Researcher: The target is a Daphnia cell wall hydrolase SleB domain-containing protein, possibly just one domain of it: MTENVSLDRSTPQGKQNYDILKKTLIGEAASESEEGQRAIFWVIYNRVRGNNTYWYDAFEGNNIVGVCLAKHQFECWNPGEESDDLIKNLNTSWAKKKMAEIDEWLPRVFEEQNPIGECDHYNNPNKKEDWKELSCINNLDFVKTIGNHHFYRTKPI

The starting nanobody, numbered sequentially, is: QVQLQESGGGLVQAGGSLRLSCAASRSGIDIRKMNWYRQPPGMQRELVATILMGDVTNYADSVKGRFTISRDRARNTVYLQMNSLKPEDTGVYYCNAKIEDRETGDENEYWGQGTQVTVSS

Co-folded model of the target and the binder:
Amino acid sequence: MTENVSLDRSTPQGKQNYDILKKTLIGEAASESEEGQRAIFWVIYNRVRGNNTYWYDAFEGNNIVGVCLAKHQFECWNPGEESDDLIKNLNTSWAKKKMAEIDEWLPRVFEEQNPIGECDHYNNPNKKEDWKELSCINNLDFVKTIGNHHFYRTKPI
Amino acid sequence: QVQLQESGGGLVQAGGSLRLSCAASRSGIDIRKMNWYRQPPGMQRELVATILMGDVTNYADSVKGRFTISRDRARNTVYLQMNSLKPEDTGVYYCNAKIEDRETGDENEYWGQGTQVTVSS
């Protein structure tokens, strides 16, 4: 339970969770506010807790790393051009500055309230490509907007 | 089909350095995760270093600060730079990779044949 969402960099899992999550936030939300980036962290957290096998990579298991690297869930990690572009961007001085800013709040993310509750999906509604996967899901409730992103919760049955 | 080929092993004196390479046999793939394992004489195989997507790395405590895992994405090759080698680092070093075929989307796990590293006192 705690290890699969741990951000404690003194442990192997916590370090990998932290490092992958930070890079995911750059790939998904580098230009968003801290509040917008926190919200995406909580989507990832909620997916780990939801334990849906479609939301995590089988090799990595149900943890923050596995959720971030799940196929087709976070575009920045899609194989080929998208992940190549992310790697290039991570080496820029701009991205390193953004990662340093994330380092100022991410270690204490659990000390703040979850702004999106049980939301397990998000998109940028102004980007046509962000609708490709979301439009195939017919049981999502819109919950709120933070920055450029809409956040959604899977309907309870 | 993908094959992993290790190279760079050999005999080295304590305090020396070696650089291991692990190259994938074809193009059109993504290495999603690469591990280096080692098997000391008469012992079980143990994890030494990991590199994930985004060049996120992790190391066994026994090698931290001495070994560095890295990759060259253009050549589908992963490296293990081993510095300040000790006799305890002696063993057969294996690469292990999770690889995705870009055309089919198939993901499979592969092992190399191993390369001997011997550190003399």
């Amino acid at each position: 339970m705690t290890e699969n969402v741990s951000l404690d960099r003194s442990t192997p899992q916590g370090k990998q969770n932290y490092d992958i999550l930070k890079k995911t936030l750059i790939g998904e939300a580098a230009s968003e506010s801290e509040e917008g980036q926190r919200a995406i962290f909580w989507v990832i957290y909620n997916r780990v807790r939801g334990n849906n096998t479609y939301w995590y990579d089988a090799f990595e298991g149900n943890n923050i790393v596995g959720v971030c690297l799940a196929k087709h869930q976070f575009e920045c990690w899609n194989p080929g051009e998208e992940s190549d572009d992310l790697i290039k961007n991570l080496n820029t001085s701009w991205a390193k500055k953004k990662m340093a800013e994330i380092d100022e709040w991410l270690p204490r993310v659990f000390e703040e309230q979850n702004p999106i509750g049980e939301c397990d999906h998000y998109n940028n509604p102004n980007k046509k490509e962000d609708w490709k996967e979301l439009s195939c899901i017919n049981n999502l409730d819109f919950v709120k907007t933070i920055g450029n992103h809409h956040f959604y919760r899977t309907k309870p049955i | 089909q993908v094959q992993l080929q290790e190279s760079g092993g050999g005999l080295v004196q304590a305090g020396g350095s070696l650089r291991l390479s692990c190259a994938a046999s074809r193009s059109g793939i993504d290495i999603r995760k690469m591990n280096w394992y080692r098997q000391p004489p008469g012992m079980q195989r143990e994890l030494v270093a990991t590199i994930l997507m985004g060049d996120v790395t992790n190391y066994a405590d026994s090698v931290k600060g001495r070994f560095t895992i890295s990759r060259d994405r253009a050549r589908n090759t992963v490296y293990l730079q081993m510095n300040s080698l000790k006799p305890e680092d002696t063993g057969v070093y294996y690469c292990n990779a999770k690889i995705e075929d870009r055309e089919t989307g198939d993901e499979n796990e592969y092992w190399g044949q191993g390369t001997q590293v011997t550190v003399s006192s």

Modeller: All structures and binding outcomes here are computed, not measured.

Researcher: Binder D30 in CDR1 touches target P79, and binder V56 in CDR2 rests against target D19, I20 and K23. Would D30->E/V56->P change binding?

Modeller: Yes, it is predicted to be far weaker, with no reliable docking. Proline may distort CDR2, though either substitution could be responsible.

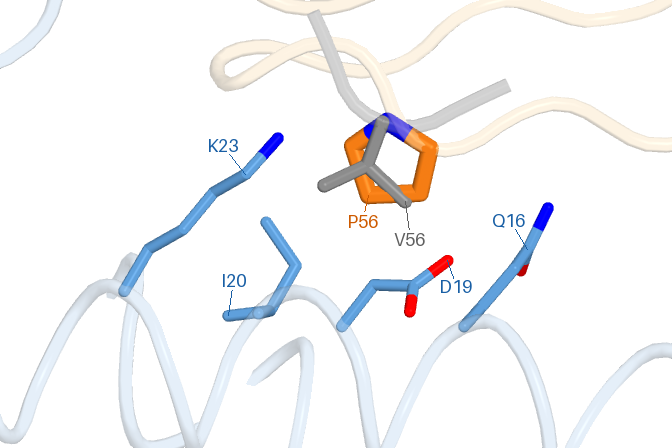
V56->P near target D19, I20 and K23, with the old side chain gray, the new orange and target residues blue. Dashes in these pictures mark polar contacts in a single prediction; a bond that most other predictions lack is treated as absent in the text.

Researcher: Binder N58 in CDR2 hydrogen-bonds to the target's P12 backbone and touches its Q16. What would you expect from N58->S?

Modeller: Expect much weaker binding. No convincing pose emerges; serine may be too small to sit snugly against this helix.

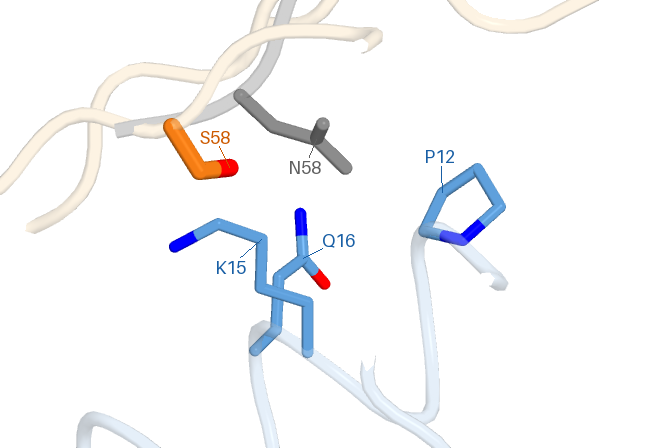
N58->S beside target P12, K15 and Q16.

Researcher: Binder M53 in CDR2 lies against target L69 and W77. Is M53->F good or bad for binding?

Modeller: Good, by prediction, and it becomes the template, the design later steps build on. The ring keeps target L69 and trades W77 for P79 and S83, while binder R32 gains a salt bridge to target D57. A stiffer hydrophobic side chain may suit this patch.

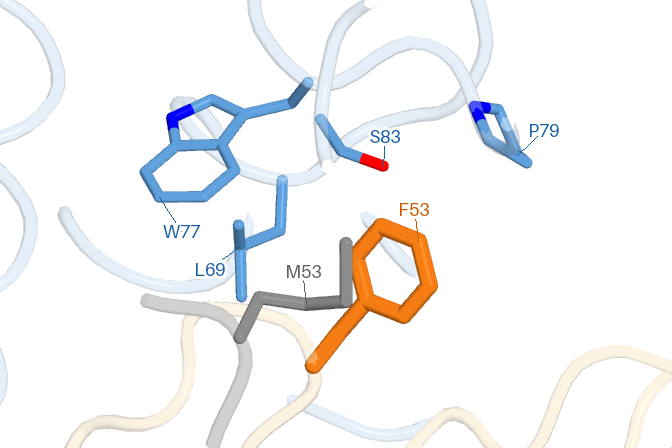
M53->F among target L69, W77, P79 and S83.

Researcher: Binder K33 in CDR1 forms a salt bridge with target E60, and binder N58 touches target Q16. Would K33->R/N58->T make a difference?

Modeller: Yes, modelled binding is stronger, and both carry forward. Arginine keeps the bridge, while threonine nestles against target P12, K15 and Q16 and hydrogen-bonds to Q16. Its methyl and hydroxyl plausibly fit this helix, but the credit is shared.

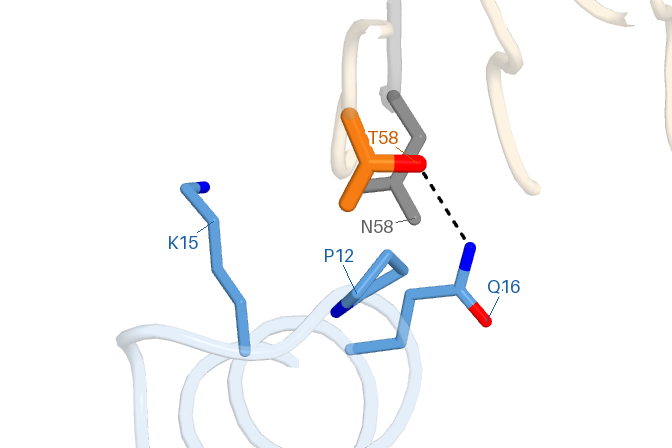
N58->T beside target P12, K15 and Q16.

Researcher: Binder R33 pairs with target E60, and binder F53 contacts target L69 and S83. What should R33->N/F53->L do?

Modeller: Expect weaker binding. Asparagine touches target F59 and hydrogen-bonds to E60; leucine meets target L69 and W77. Losing the charge pair is a plausible cost, though not isolated.

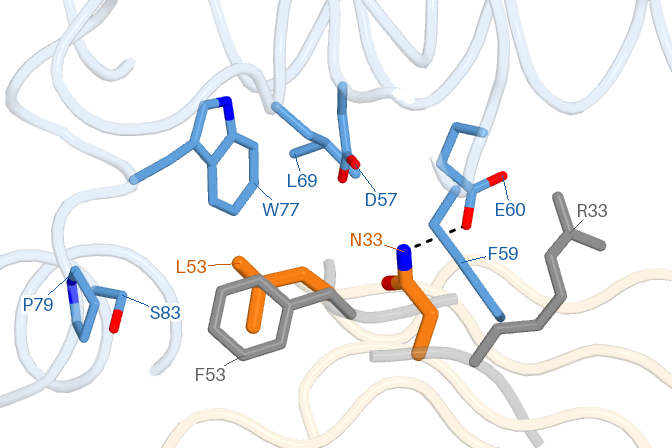
R33->N/F53->L near target F59, E60, L69 and W77.

Researcher: Binder F53 still meets target L69 and S83, and binder E107 in CDR3 sits near the like-charged target D57. Good or bad: F53->K/E107->R?

Modeller: Neither, in the prediction, so the template stays. Lysine touches target W77 and hydrogen-bonds to its backbone. Arginine bridges to target D57 and touches F59 and K71, but binder E100 loses its bridge to target K71. Gains and losses may cancel.

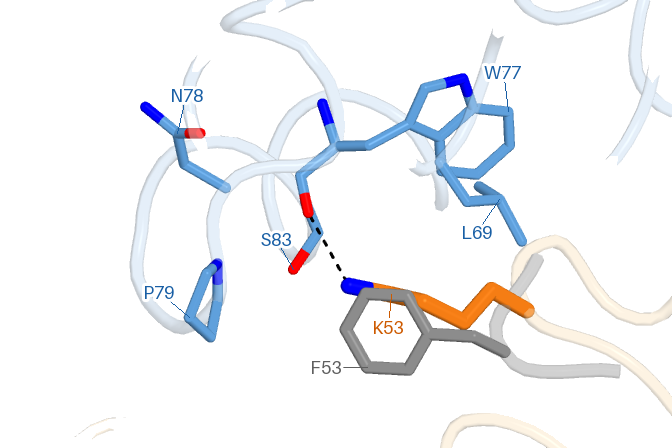
F53->K near target L69, W77 and S83.

Researcher: Binder D30 grazes target P79, and binder L52 in CDR2 contacts target Q16, I20 and V65. Would D30->E/L52->F alter binding?

Modeller: Yes, computed binding is far weaker. Glutamate finds no lasting partner, while phenylalanine adds target E60 and L69. Those extra contacts could reflect crowding.

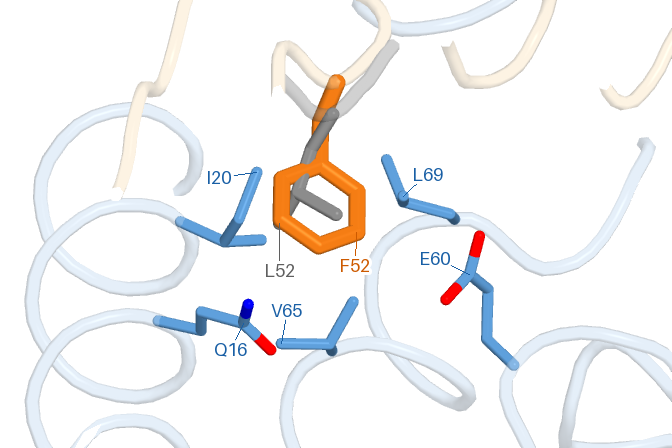
L52->F among target Q16, I20, E60, V65 and L69.

Researcher: Binder R32 in CDR1 bridges to target D57 and hydrogen-bonds to the L69 backbone. Binder T58 meets target P12, K15 and Q16. What do you expect of R32->H/T58->Q?

Modeller: Weaker binding, probably. Histidine makes no consistent contact and glutamine keeps only target P12. Binder K98 gains a bridge to target D57, apparently too little compensation.

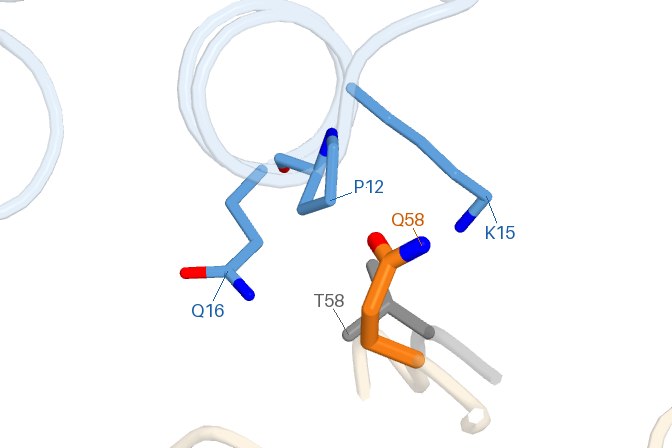
T58->Q beside target P12, K15 and Q16.

Researcher: Binder E107 remains close to target D57. Is E107->D good or bad?

Modeller: Neither; predicted binding is about the same, and the template stays. Aspartate touches target F59, but the shorter acid presumably still repels target D57.

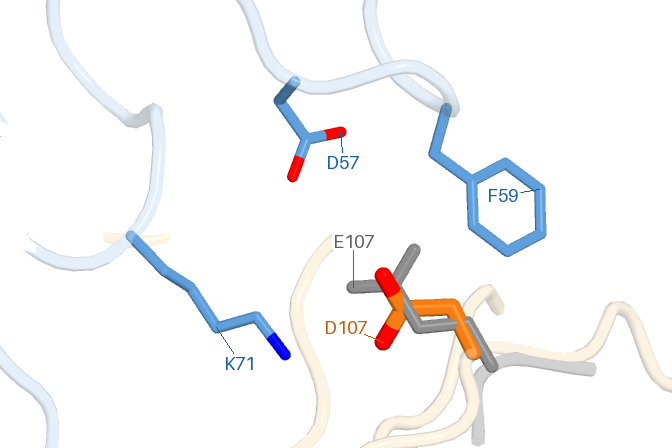
E107->D near target D57, F59 and K71.

Researcher: With binder F53 against target L69 and S83, and binder E107 near target D57, would F53->I/E107->Y change things?

Modeller: Yes, stronger binding is predicted, giving a new template. Isoleucine meets target L69 and W77, tyrosine lies against target D57 and F59, and binder R32 gains a hydrogen bond to the target's W77 backbone. Replacing repulsion with aromatic contact may help, but neither substitution is isolated.

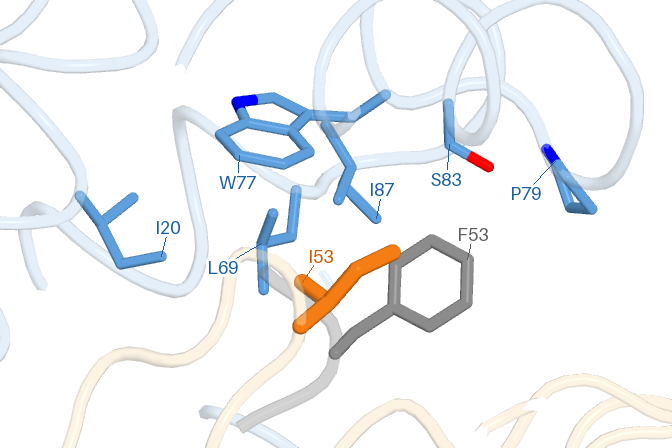
F53->I near target L69, W77 and S83.

Researcher: Binder L52 touches target Q16 and I20. Binder R102 in CDR3 touches target G80 and bridges to D84. What would L52->T/R102->D bring?

Modeller: Expect far weaker binding. Threonine keeps target I20 and hydrogen-bonds to Q16, while binder T58 loses its hydrogen bond there. Aspartate holds no contact, and reversing the charge near target D84 probably hurts.

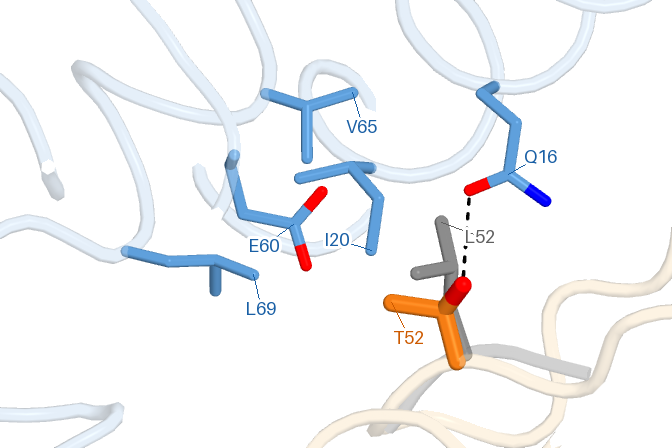
L52->T near target Q16 and I20.

Researcher: Binder R33 now hydrogen-bonds to target Q16 as well as pairing with E60. Good or bad: R33->K?

Modeller: Very bad, as modelled, with no dependable pose. Arginine's broad tip may serve both partners better. Yet lysine docked in earlier designs, so the preference seems to depend on its surroundings.

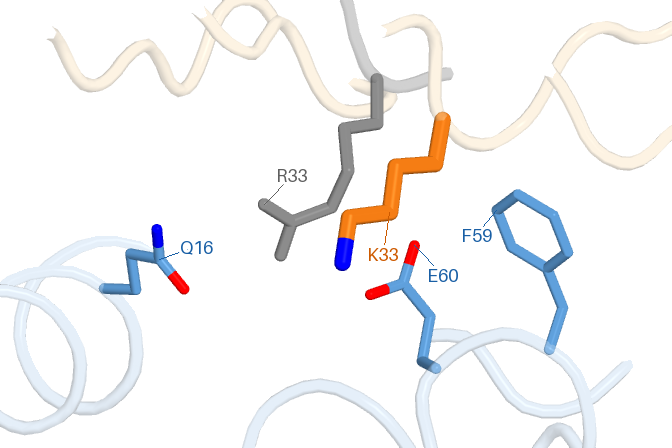
R33->K near target Q16, F59 and E60.

Researcher: The backbone of binder G54 in CDR2 hydrogen-bonds to target K23. Binder K98 in CDR3 touches target F59 and hydrogen-bonds to its backbone. Would G54->W/K98->T affect binding?

Modeller: Yes, it is predicted to weaken greatly, with no trustworthy docking. Tryptophan may be too bulky, and threonine too short to reach target F59.

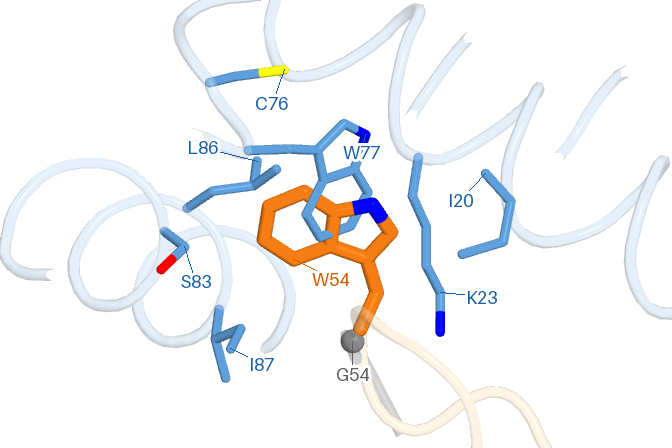
G54->W overlaid on the template's pose, near target K23, W77 and I87.

Researcher: Binder L52 rests against target Q16 and I20. What would you expect from L52->F alone?

Modeller: Much weaker binding, likely. The ring also reaches target E60, V65 and L69, but the pose shifts and binder R32 loses its hydrogen bonds to the target's L69 and W77 backbone. The space seems too tight for phenylalanine.

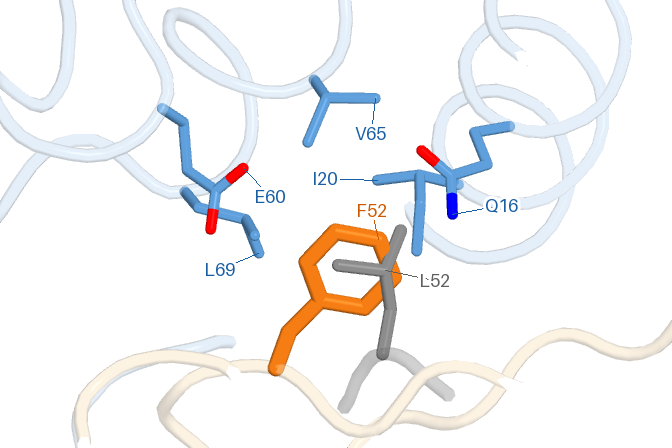
L52->F among target Q16, I20, E60, V65 and L69.

Researcher: Binder G54 holds target K23 through its backbone, and binder Y107 contacts target D57 and F59. Good or bad: G54->Y/Y107->K?

Modeller: Very bad, the prediction says. The new tyrosine keeps the backbone bond and touches target K23, E82, L86, I87 and L90; lysine bridges to target D57 and touches F59. However, binder R102 loses its bridge to target D84, and binder R32 its bond to target W77. Bulk at 54 may unsettle the surrounding fit.

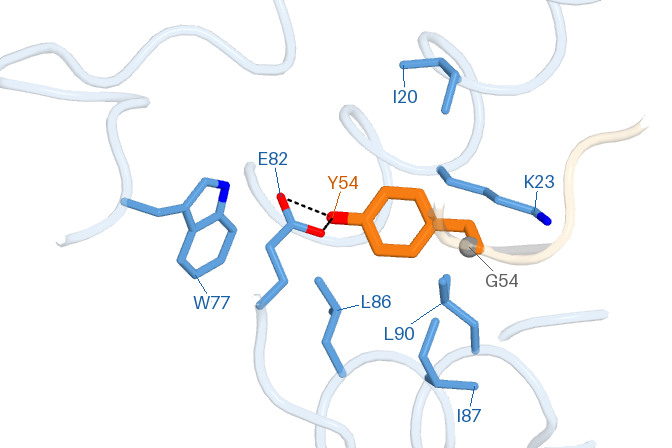
G54->Y near target K23, E82, L86, I87 and L90.

Researcher: Binder D55 in CDR2 just brushes target K23, while binder T58 sits against target P12, K15 and Q16. Would D55->G/T58->S shift binding?

Modeller: Yes, it is expected to be far weaker, and no pose is credible. Serine lacks threonine's methyl and was costly here before, although glycine could also loosen the loop.

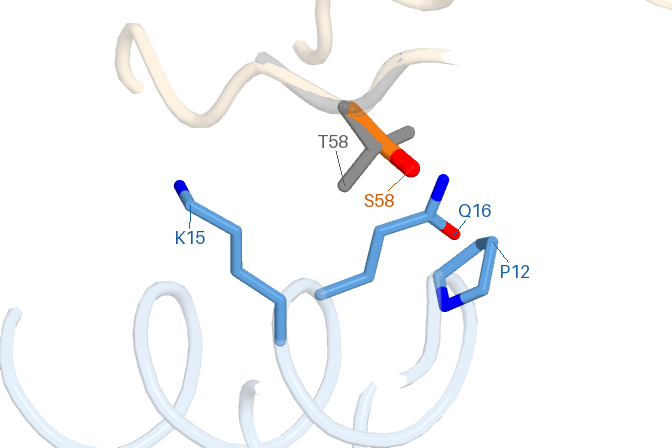
T58->S overlaid on the template's pose, beside target P12, K15 and Q16.

Researcher: Binder I53 meets target L69 and W77, and binder Y107 meets target D57 and F59. What should I53->V/Y107->L do?

Modeller: Expect weaker binding. Valine keeps the same partners, but leucine only skims target D57, and binder R32 loses its bond to target W77. Smaller side chains probably cover these surfaces less well.

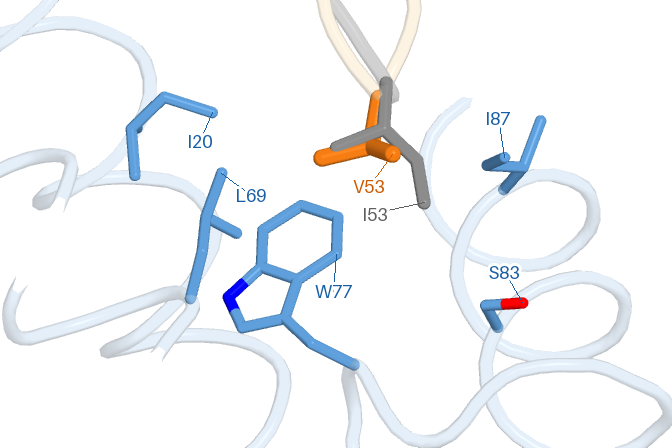
I53->V near target L69 and W77.

Researcher: Binder T58 contacts target P12, K15 and Q16, and binder R102 contacts target G80 and D84. Good or bad: T58->Y/R102->N?

Modeller: Bad, by prediction. Tyrosine retains only target P12 and asparagine has no stable partner. Losing the hydrogen bond to target Q16 and the bridge to D84 could both matter.

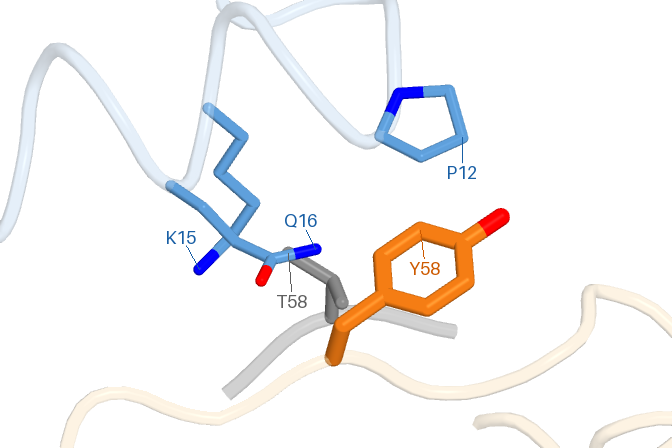
T58->Y beside target P12, K15 and Q16.

Researcher: Which design comes out best overall?

Modeller: The template carrying K33->R/M53->I/N58->T/E107->Y, which has a confidently modelled interface and is predicted to bind far better than the start: QVQLQESGGGLVQAGGSLRLSCAASRSGIDIRRMNWYRQPPGMQRELVATILIGDVTTYADSVKGRFTISRDRARNTVYLQMNSLKPEDTGVYYCNAKIEDRETGDYNEYWGQGTQVTVSS

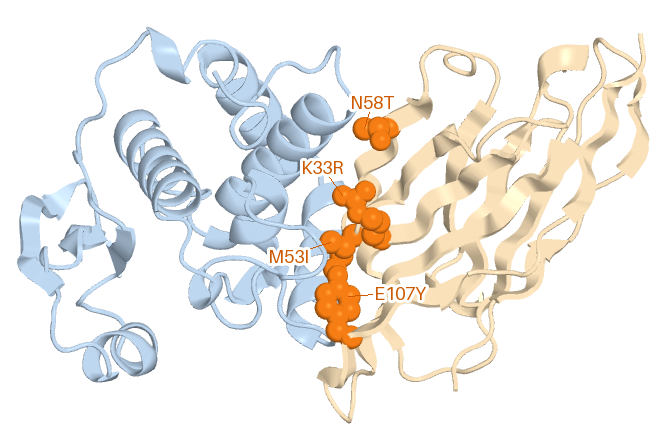
The final complex, target pale blue and binder pale orange, with side chains that differ from the start as orange spheres.

Researcher: What does this target want from a binder?

Modeller: In CDR2, the predictions favor leucine at 52 against target Q16 and I20, a sizeable hydrophobic residue such as isoleucine at 53 by target L69, glycine at 54 by target K23, and threonine at 58 against target P12, K15 and Q16. Binder V56 and T57 also hold that helix.

Around this core, they favor binder R33 facing target E60, R102 facing target D84, R32 reaching the target's backbone, and Y107 over target D57 and F59. Binder K98 against target F59 and E100 paired with target K71 persist too. Many of these preferences rest on paired substitutions.

The clearest things to avoid are phenylalanine at binder 52, serine at 58 and, in this template, lysine at 33. Aromatics at 54, proline at 56, longer side chains at 58 and loss of the positive charge at 102 are also suspect. Extra contacts do not appear to pay when they disturb the existing fit.